Redesigning a small helical binder against a Rap1a/Tai family immunity protein

The target here is a Rap1a/Tai family immunity protein from the Rhodocyclales, and the sequence shown may be a single domain of it. Immunity proteins of this kind protect bacteria from toxins that they or their neighbors deliver. The binder is a 90-residue minibinder made mostly of helices. No laboratory test stands behind any of this: the structures and the effects on binding are all computed predictions.

Target sequence: MNLNGVDFLAAWTHTEPAIRERAQLYLLGVMDASEGRAWCSYSRAKSITLHELVFASLRKTSPARLQQRASLLIESALRSSLPCKVKT

Starting binder sequence: MTREEYRRRILRILRELKRRIRGTKGPDAKAFVSIIRDLIRAAEAGVEDADEQILDALYMMWVRADPEQKAAIDAALDAKAEVLLEEDAD

This is the structural model for those sequences.
Amino acid sequence: MNLNGVDFLAAWTHTEPAIRERAQLYLLGVMDASEGRAWCSYSRAKSITLHELVFASLRKTSPARLQQRASLLIESALRSSLPCKVKT
Amino acid sequence: MTREEYRRRILRILRELKRRIRGTKGPDAKAFVSIIRDLIRAAEAGVEDADEQILDALYMMWVRADPEQKAAIDAALDAKAEVLLEEDAD
């Protein structure tokens, strides 16, 4: 079972704080697992900035694309704004 | 940018959002205005988690907003993201 972008956004914007916290932990897990690989790096942006970059990307994402796995959408959003430098 | 400049820019964004939402006719407009007023007060007071409160509130309002309200919240979120990116780039 996987979490898609629609369900992630629903949890992240949920009225219940406990549900929002679960979405925020999911986001943290994706960031931790992908930092340095898909996007770079915690030294370039505060946590709140990273959250806003992801939300800005997801709210502009088409409904069809939001059906994709949430972790891939989050990585794509962070890569767009905070790409890793090309290896030399 | 300075902490004071950052706060000033955030307050400008919130006050403009409040003005735009107050002008909408949806039944949630009054509730949204009340939420935004509380966010302004938190930012003015320098509450340590004000940024998180603002983000949570804007996201929750955006999901429930009608098209006119969504446009206003989109503008506020875009402006806030620009401020944060400028701060981090410095």
């Amino acid at each position: 079972m996987n979490l898609n972008g629609v369900d992630f956004l629903a949890a992240w914007t949920h009225t219940e704080p406990a549900i929002r916290e679960r979405a925020q932990l999911y986001l943290l897990g994706v960031m931790d697992a992908s930092e340095g690989r898909a996007w770079c790096s915690y030294s370039r942006a505060k946590s709140i900035t990273l959250h806003e970059l992801v939300f800005a990307s997801l709210r502009k994402t088409s409904p069809a694309r939001l059906q994709q796995r949430a972790s891939l959408l989050i990585e794509s959003a962070l890569r767009s704004s905070l790409p890793c430098k090309v290896k030399t | 940018m300075t902490r004071e400049e950052y706060r000033r820019r955030i307050l400008r964004i919130l006050r403009e959002l409040k003005r735009r939402i107050r002008g909408t006719k949806g039944p949630d407009a009054k509730a949204f205005v009340s939420i935004i007023r509380d966010l302004i007060r938190a930012a003015e007071a320098g509450v340590e988690d004000a940024d998180e409160q603002i983000l949570d509130a804007l996201y929750m309002m955006w999901v429930r907003a009608d098209p006119e309200q969504k446009a206003a919240i989109d503008a506020a979120l875009d402006a806030k993201a620009e401020v944060l990116l400028e701060e981090d780039a410095d």

The site on the target is mostly helical. It has greasy and aromatic residues (W12, I48, F55), a strong set of positive charges (R20, R44, R59, K60), one prominent acid (E52), and the smaller or polar T13, H14, T15, T49 and H51. The binder meets it with its third and fourth helices. In the starting model, the binder's L55, Y59, L77 and L84 cover the greasy patches, its D74 and D78 pair with the target's R59 and K60, and its K80 pairs with the target's E52. Each round below made two mutations in the working design, meaning the best design so far.

The first round paired D to E at position 56 with M to I at position 60, both on helix 3. In the starting design, D56 only brushed the target's R20 and Q24, and M60 made similarly light contact with T13 and R20. Predicted binding was essentially unchanged, so the starting design remained the working design. In the new model E56 formed a salt bridge with R20, while I60 had no lasting contact. The longer acid probably reaches the arginine better, but that gain did not show up in the overall prediction.

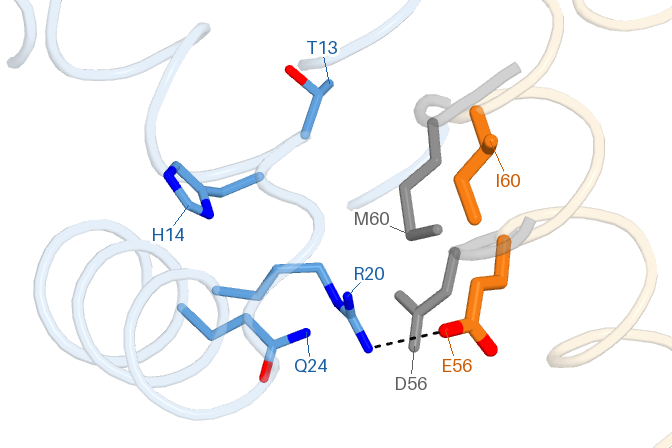
Close-up of D56E and M60I, with the old side chains in gray, the new ones in orange, and the target's T13, H14, R20 and Q24 in blue. The close-ups each come from a single predicted structure, whose polar contacts are dashed; the text counts only contacts that most of the models share.

Next came Y to F at position 59 and L to I at position 77. Y59, on helix 3, lay against the target's W12 and F55 and hydrogen-bonded to the backbone of H51. L77, on helix 4, rested on the target's F55 and R59. The model saw no real difference in binding, and neither mutation was kept. F59 lost the hydrogen bond but still covered W12 and F55 and also reached T13; I77 held its old contacts and added A56. The aromatic ring may matter more here than the hydroxyl.

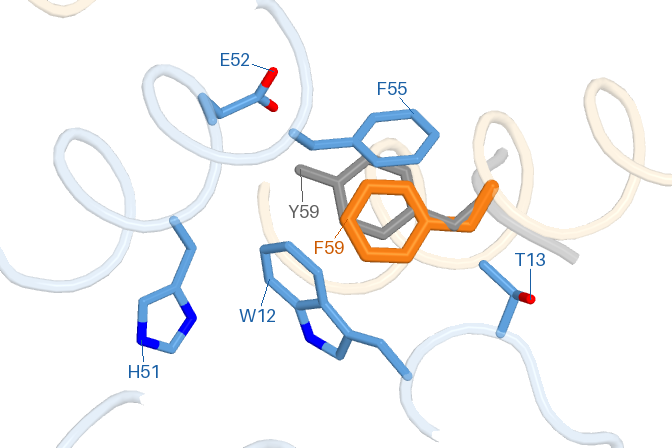
Close-up of Y59F, with the target's W12, T13, H51, E52 and F55.

The following round combined E to F at position 52 with D to R at position 88. The binder's E52 touched the target's I48 only lightly, while D88, near the end of helix 4, sat against A45 and hydrogen-bonded to T49. The pair was predicted to bind less well, and the working design stood. The model could not place the new interface reliably, so there are no new contacts to interpret. One plausible problem is that R88 puts a positive charge near the target's K46.

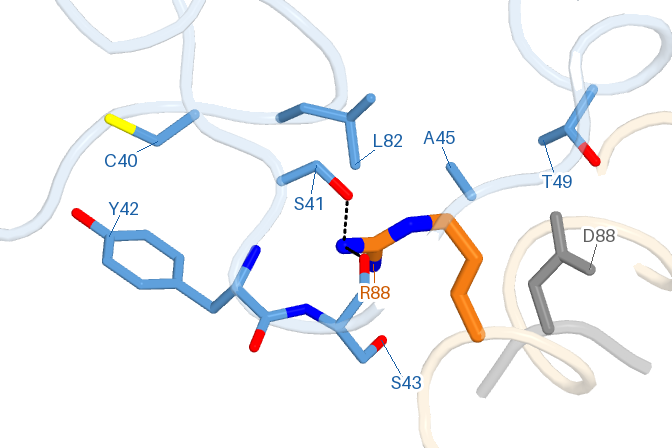
Close-up of D88R, with the target's C40, S41, Y42, S43, A45, T49 and L82.

Two helix 4 leucines changed together in the next round: L to K at position 77 and L to Y at position 84. L77 covered the target's F55 and R59, and L84 covered I48, T49 and E52. Predicted affinity was reduced, and both leucines stayed. No dependable arrangement emerged for the variant. A lysine at 77 would bring positive charge toward R59 and give up greasy cover over F55, which is a likely part of the trouble.

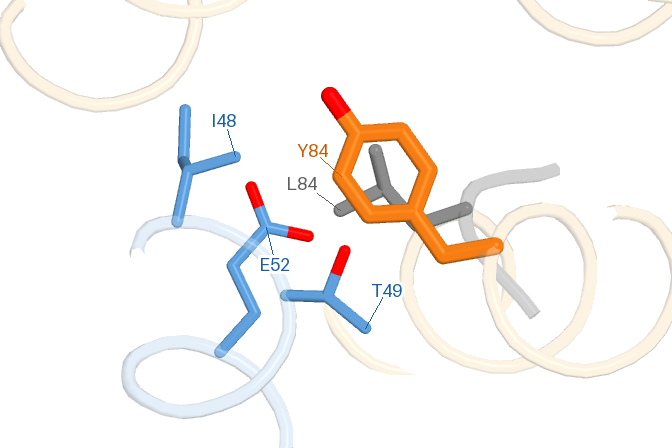
Close-up of L84Y, with the target's I48, T49 and E52.

L to I at position 55 was then tried with D to Y at position 74. L55 packed against the target's I48 and E52, and D74 formed a salt bridge with R59. This version was less likely to bind, by the model, and was set aside. Its interface was again too uncertain to read. Tyrosine has no charge to pair with R59, which may account for some of the loss; the leucine-to-isoleucine swap is a much milder change.

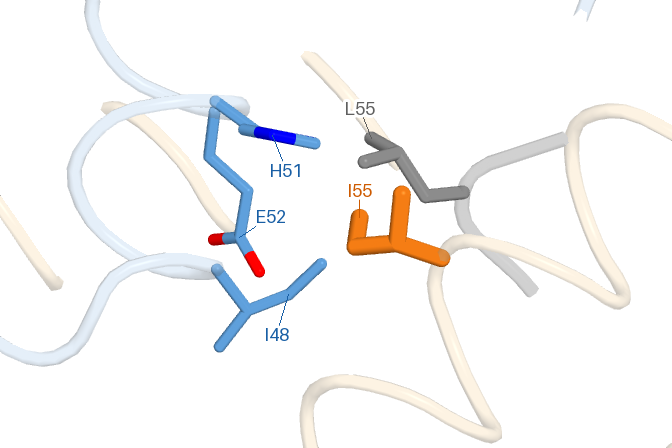
Close-up of L55I, with the target's I48, H51 and E52.

The next pair was V to A at position 63, on helix 3, and D to N at position 90, the binder's last residue. V63 sat against the target's T13, whereas D90 had no steady contact. Predicted binding was greatly improved, and both mutations were carried into the working design. A63 still rested on T13, N90 still touched nothing, and Y59 lost its hydrogen bond to the backbone of H51. The smaller side chain may allow a closer fit, but the listed contacts do not explain so large a gain.

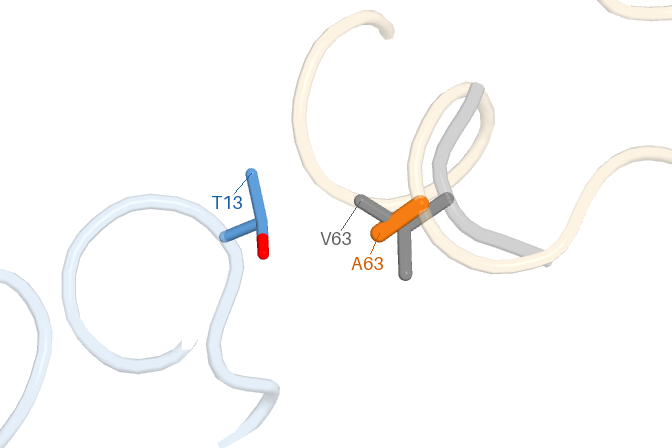
Close-up of V63A, with the target's T13.

Position 63 was revisited with A to L, alongside L to Y at position 77. A63 lay on the target's T13, and L77 still covered F55 and R59. The computed effect was a large loss of affinity, so the working design kept A63 and L77. The new side chains could not be placed with confidence. Both are bulkier than what they replaced, and crowding is a reasonable guess, though the two effects cannot be separated.

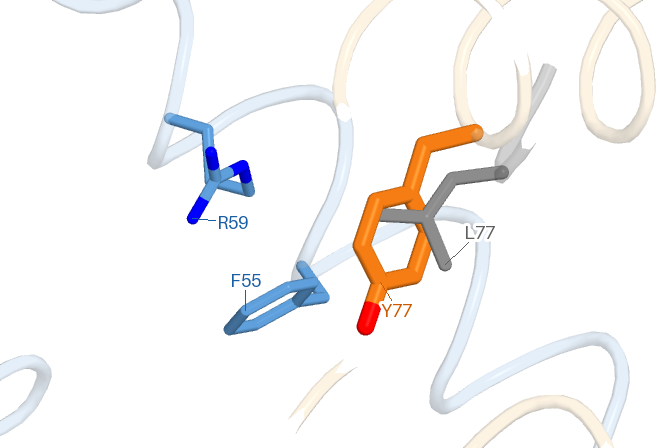
Close-up of L77Y, with the target's F55 and R59.

A to S at position 63 was next, paired with D to Y at position 74. The alanine was still against the target's T13, and D74 both touched R59 and held a salt bridge with it. Binding was again predicted to be far weaker, and neither mutation was adopted. No trustworthy pose was available for the variant. Removing the negative charge opposite R59 is the clearest likely cost, while the serine's share is unknown.

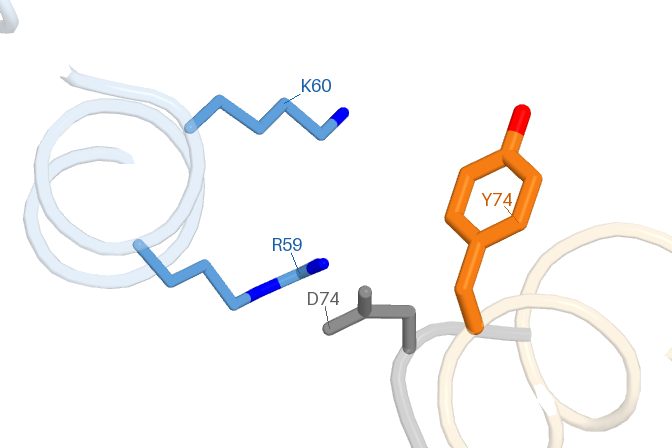
Close-up of D74Y, with the variant laid onto the earlier design's pose and the target's R59 and K60 shown.

The next round returned to D to E at position 56, now with L to F at position 84. In the working design D56 already had a salt bridge with the target's R20, and L84 packed against I48, T49 and E52. The model expected tighter binding, and both mutations joined the working design. E56 kept its salt bridge and lay more fully against R20. F84 was left touching only T49, and D88 lost its contacts with A45, K46 and T49. The better hold on R20 is a plausible source of the gain, but the pair was tested as a unit.

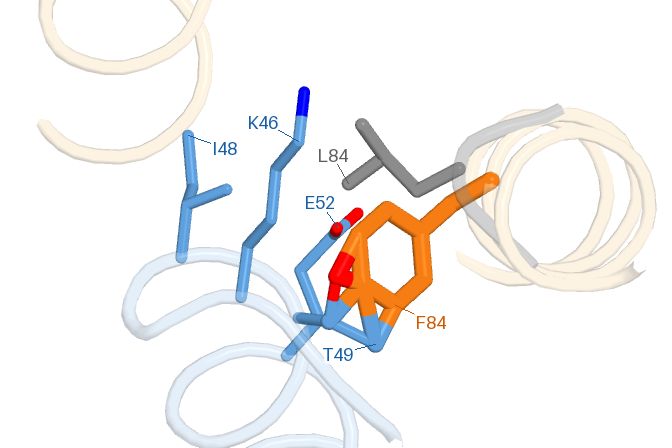
Close-up of L84F, with the target's K46, I48, T49 and E52.

R to E at position 37, on helix 2, was combined with M to I at position 60. R37 was away from the target, while M60 now packed against the target's H14. Predicted binding stayed about level, and the working design did not change. E37 also made no contact, and I60 moved its packing from H14 to R20. Trading one modest contact for another fits a neutral result.

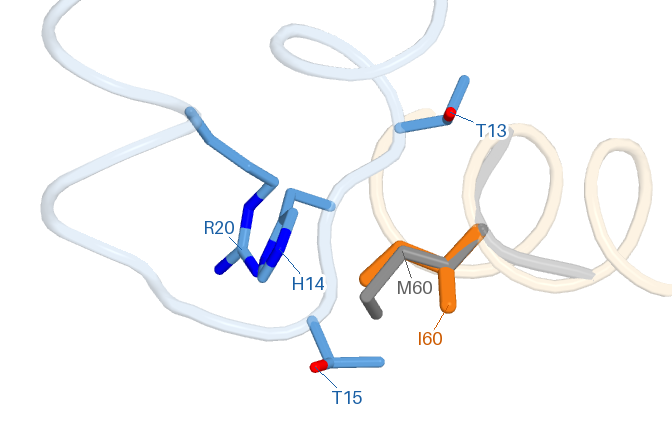
Close-up of M60I, with the target's T13, H14, T15 and R20.

Two acids were altered next: D to N at position 51 and D to R at position 78. D51 touched the target's I48 lightly, and D78 bridged to both R59 and K60. The variant was much less likely to bind, by the model, so both aspartates stayed. No reliable interface came out of the prediction. Arginine at 78 would face two positive residues, and that repulsion is the likeliest problem.

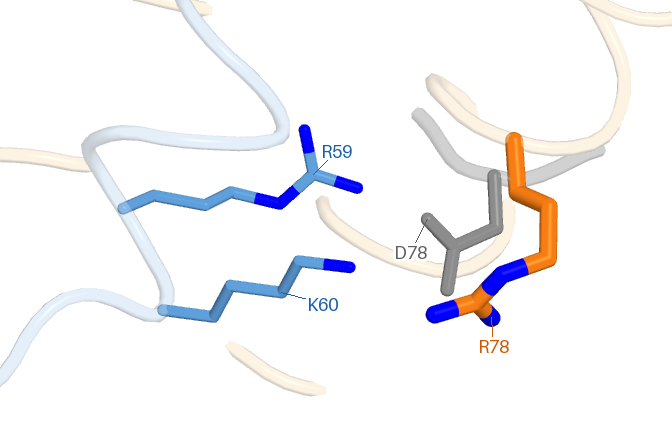
Close-up of D78R, with the target's R59 and K60.

Y to K at position 59 came with D to E at position 78. Y59 covered the target's W12 and F55, and D78 still paired with R59 and K60. Affinity was expected to fall sharply, and the working design was left alone. K59 continued to lie along W12 and F55, but E78 kept only K60. The binder's L55 gained contact with H51 and F55, M60 left H14, and the binder's D51 ended up close to the like-charged E52 of the target. Losing both an aromatic ring and the link to R59 may explain the drop.

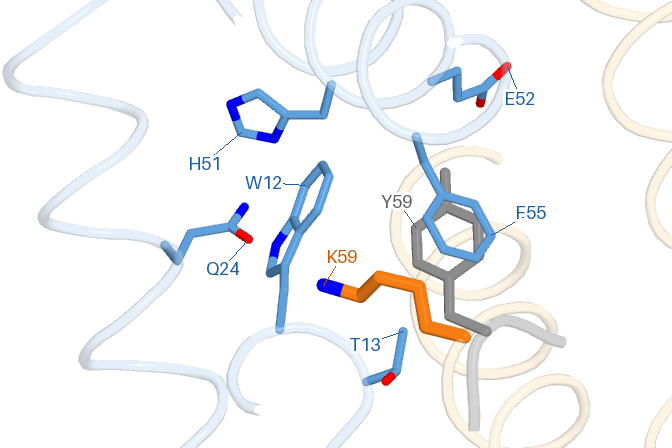
Close-up of Y59K, with the target's W12, T13, Q24, H51, E52 and F55.

L to Y at position 77 was tried again, this time with D to N at position 88. L77 was still packed on the target's F55 and R59, and D88 now had only a slight contact with K46. Predicted binding was far worse, and neither mutation was kept. The model gave no clear placement for the pair. Tyrosine is larger and more polar than leucine, which may suit this greasy contact poorly.

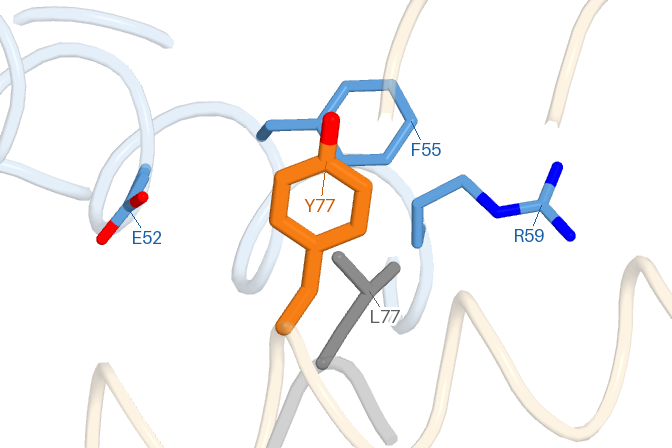
Close-up of L77Y, with the target's E52, F55 and R59.

D to Q at position 28, on helix 2, was then joined with M to I at position 60. D28 touched nothing on the target, and M60 was packed against H14. This time binding was predicted to improve, and both mutations entered the working design. Q28 remained out of contact, and I60 again packed on R20 instead of H14. The contacts do not explain the gain, since the same change at 60 gave this same contact in a round with no improvement.

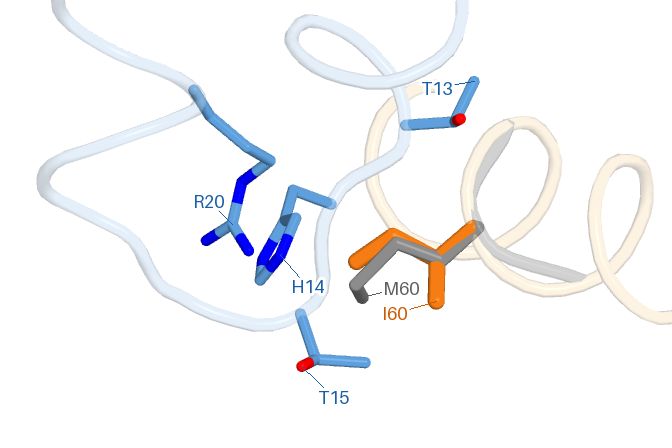
Close-up of M60I, with the target's T13, H14, T15 and R20.

V to E at position 47, in a loop, was tested with F to L at position 84. V47 lay off the interface, and F84 was now packed on the target's I48. The prediction barely moved, and the working design kept V47 and F84. L84 touched I48, T49 and E52, Y59 gained a hydrogen bond to the target's E52, and D88 gained one to the backbone of K46. Both residues at 84 are greasy, which may be enough for this spot.

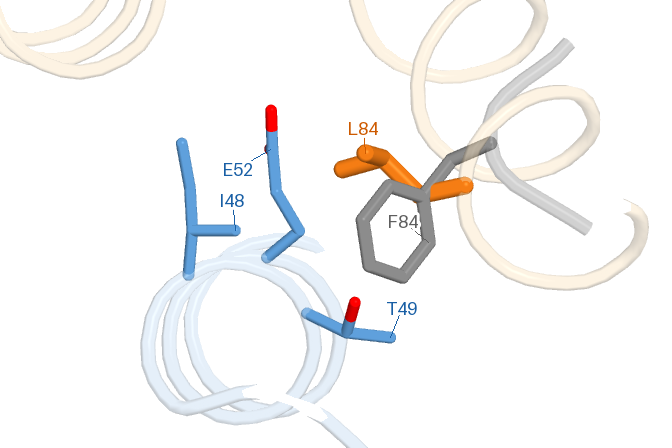
Close-up of F84L, with the target's I48, T49 and E52.

The next round made L to F at position 55 and K to R at position 80. L55 packed on the target's I48 and E52, and K80 held a salt bridge with E52. Predicted affinity dropped steeply, and both changes were dropped. Yet F55 touched more of the target, namely W12, I48, H51, E52 and F55; R80 kept the salt bridge; and Y59 gained contacts with T13, R20 and Q24. The contacts do not account for the loss. The larger ring may strain its surroundings, but that is only a guess.

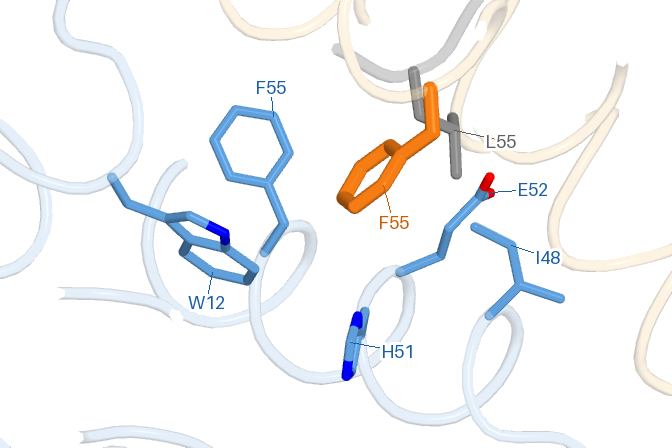
Close-up of L55F, with the target's W12, I48, H51, E52 and F55.

Finally, E to Q at position 82 was paired with F to L at position 84. E82 made no contact with the target, and F84 packed on I48. The model saw no meaningful change, so the working design stayed as it was. Q82 also stayed clear of the target. L84 again spread over I48, T49 and E52, L85 gained T49, and D88 regained A45 and the backbone of K46. These extra contacts brought no predicted benefit, again suggesting that leucine and phenylalanine are close to interchangeable at 84.

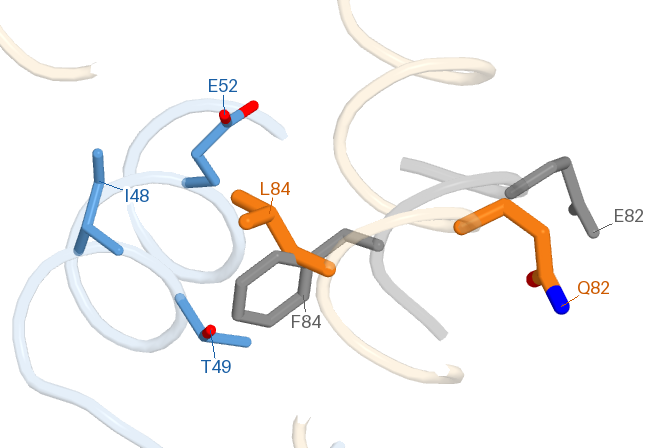
Close-up of F84L and E82Q, with the target's I48, T49 and E52.

The overall best is therefore the design that came out of the D28Q and M60I round. It differs from the start by D28Q, D56E, M60I, V63A, L84F and D90N, and it is predicted to bind far better than the starting design.

Final binder sequence: MTREEYRRRILRILRELKRRIRGTKGPQAKAFVSIIRDLIRAAEAGVEDADEQILEALYIMWARADPEQKAAIDAALDAKAEVFLEEDAN

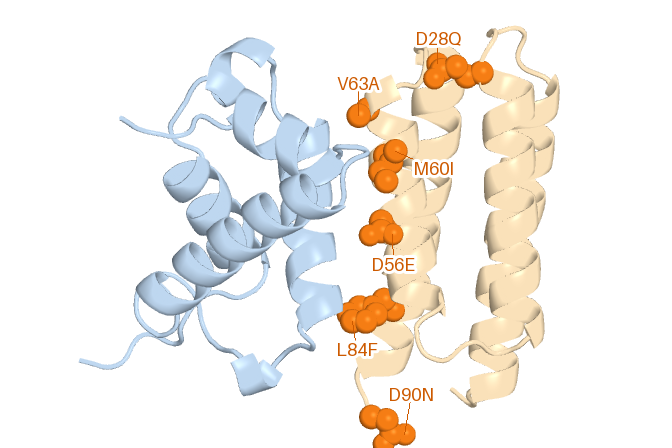
The whole final complex, with the target in pale blue, the binder in pale orange, and the side chains that differ from the start as orange spheres.

What do the predictions favor against this target? First, acids facing its positive charges. Aspartate at 74 pairs with R59, and both rounds that put tyrosine there did worse. Aspartate at 78 pairs with R59 and K60; arginine and even glutamate there came with large losses, though each had a partner mutation. Glutamate at 56 suits R20, with one neutral round and one improved one.

Second, a greasy core of the right shape. Position 59 seems to want an aromatic ring over W12 and F55: phenylalanine was tolerated, while lysine appeared in a much weaker design. Position 77 favors leucine or isoleucine over F55 and R59, and lysine and tyrosine are best avoided. Leucine is the safest choice at 55, since isoleucine and phenylalanine both came with losses. Position 84 accepts leucine or phenylalanine, while tyrosine there appeared only in a weaker pair.

Third, a small side chain against T13. Alanine at 63 arrived with the largest gain, and leucine and serine both appeared in much weaker designs, although never alone. Isoleucine at 60 looks acceptable against R20, but its own benefit is unproven.

Some positions remain open. Lysine at 80 sensibly faces the target's E52, but arginine was tried only alongside L55F. Changes to the aspartates at 51 and 88 also appeared only in losing pairs, so keeping them is the cautious choice. Above all, the predictions advise against placing positive charge opposite R59 and K60, or adding bulk where the fit is already close.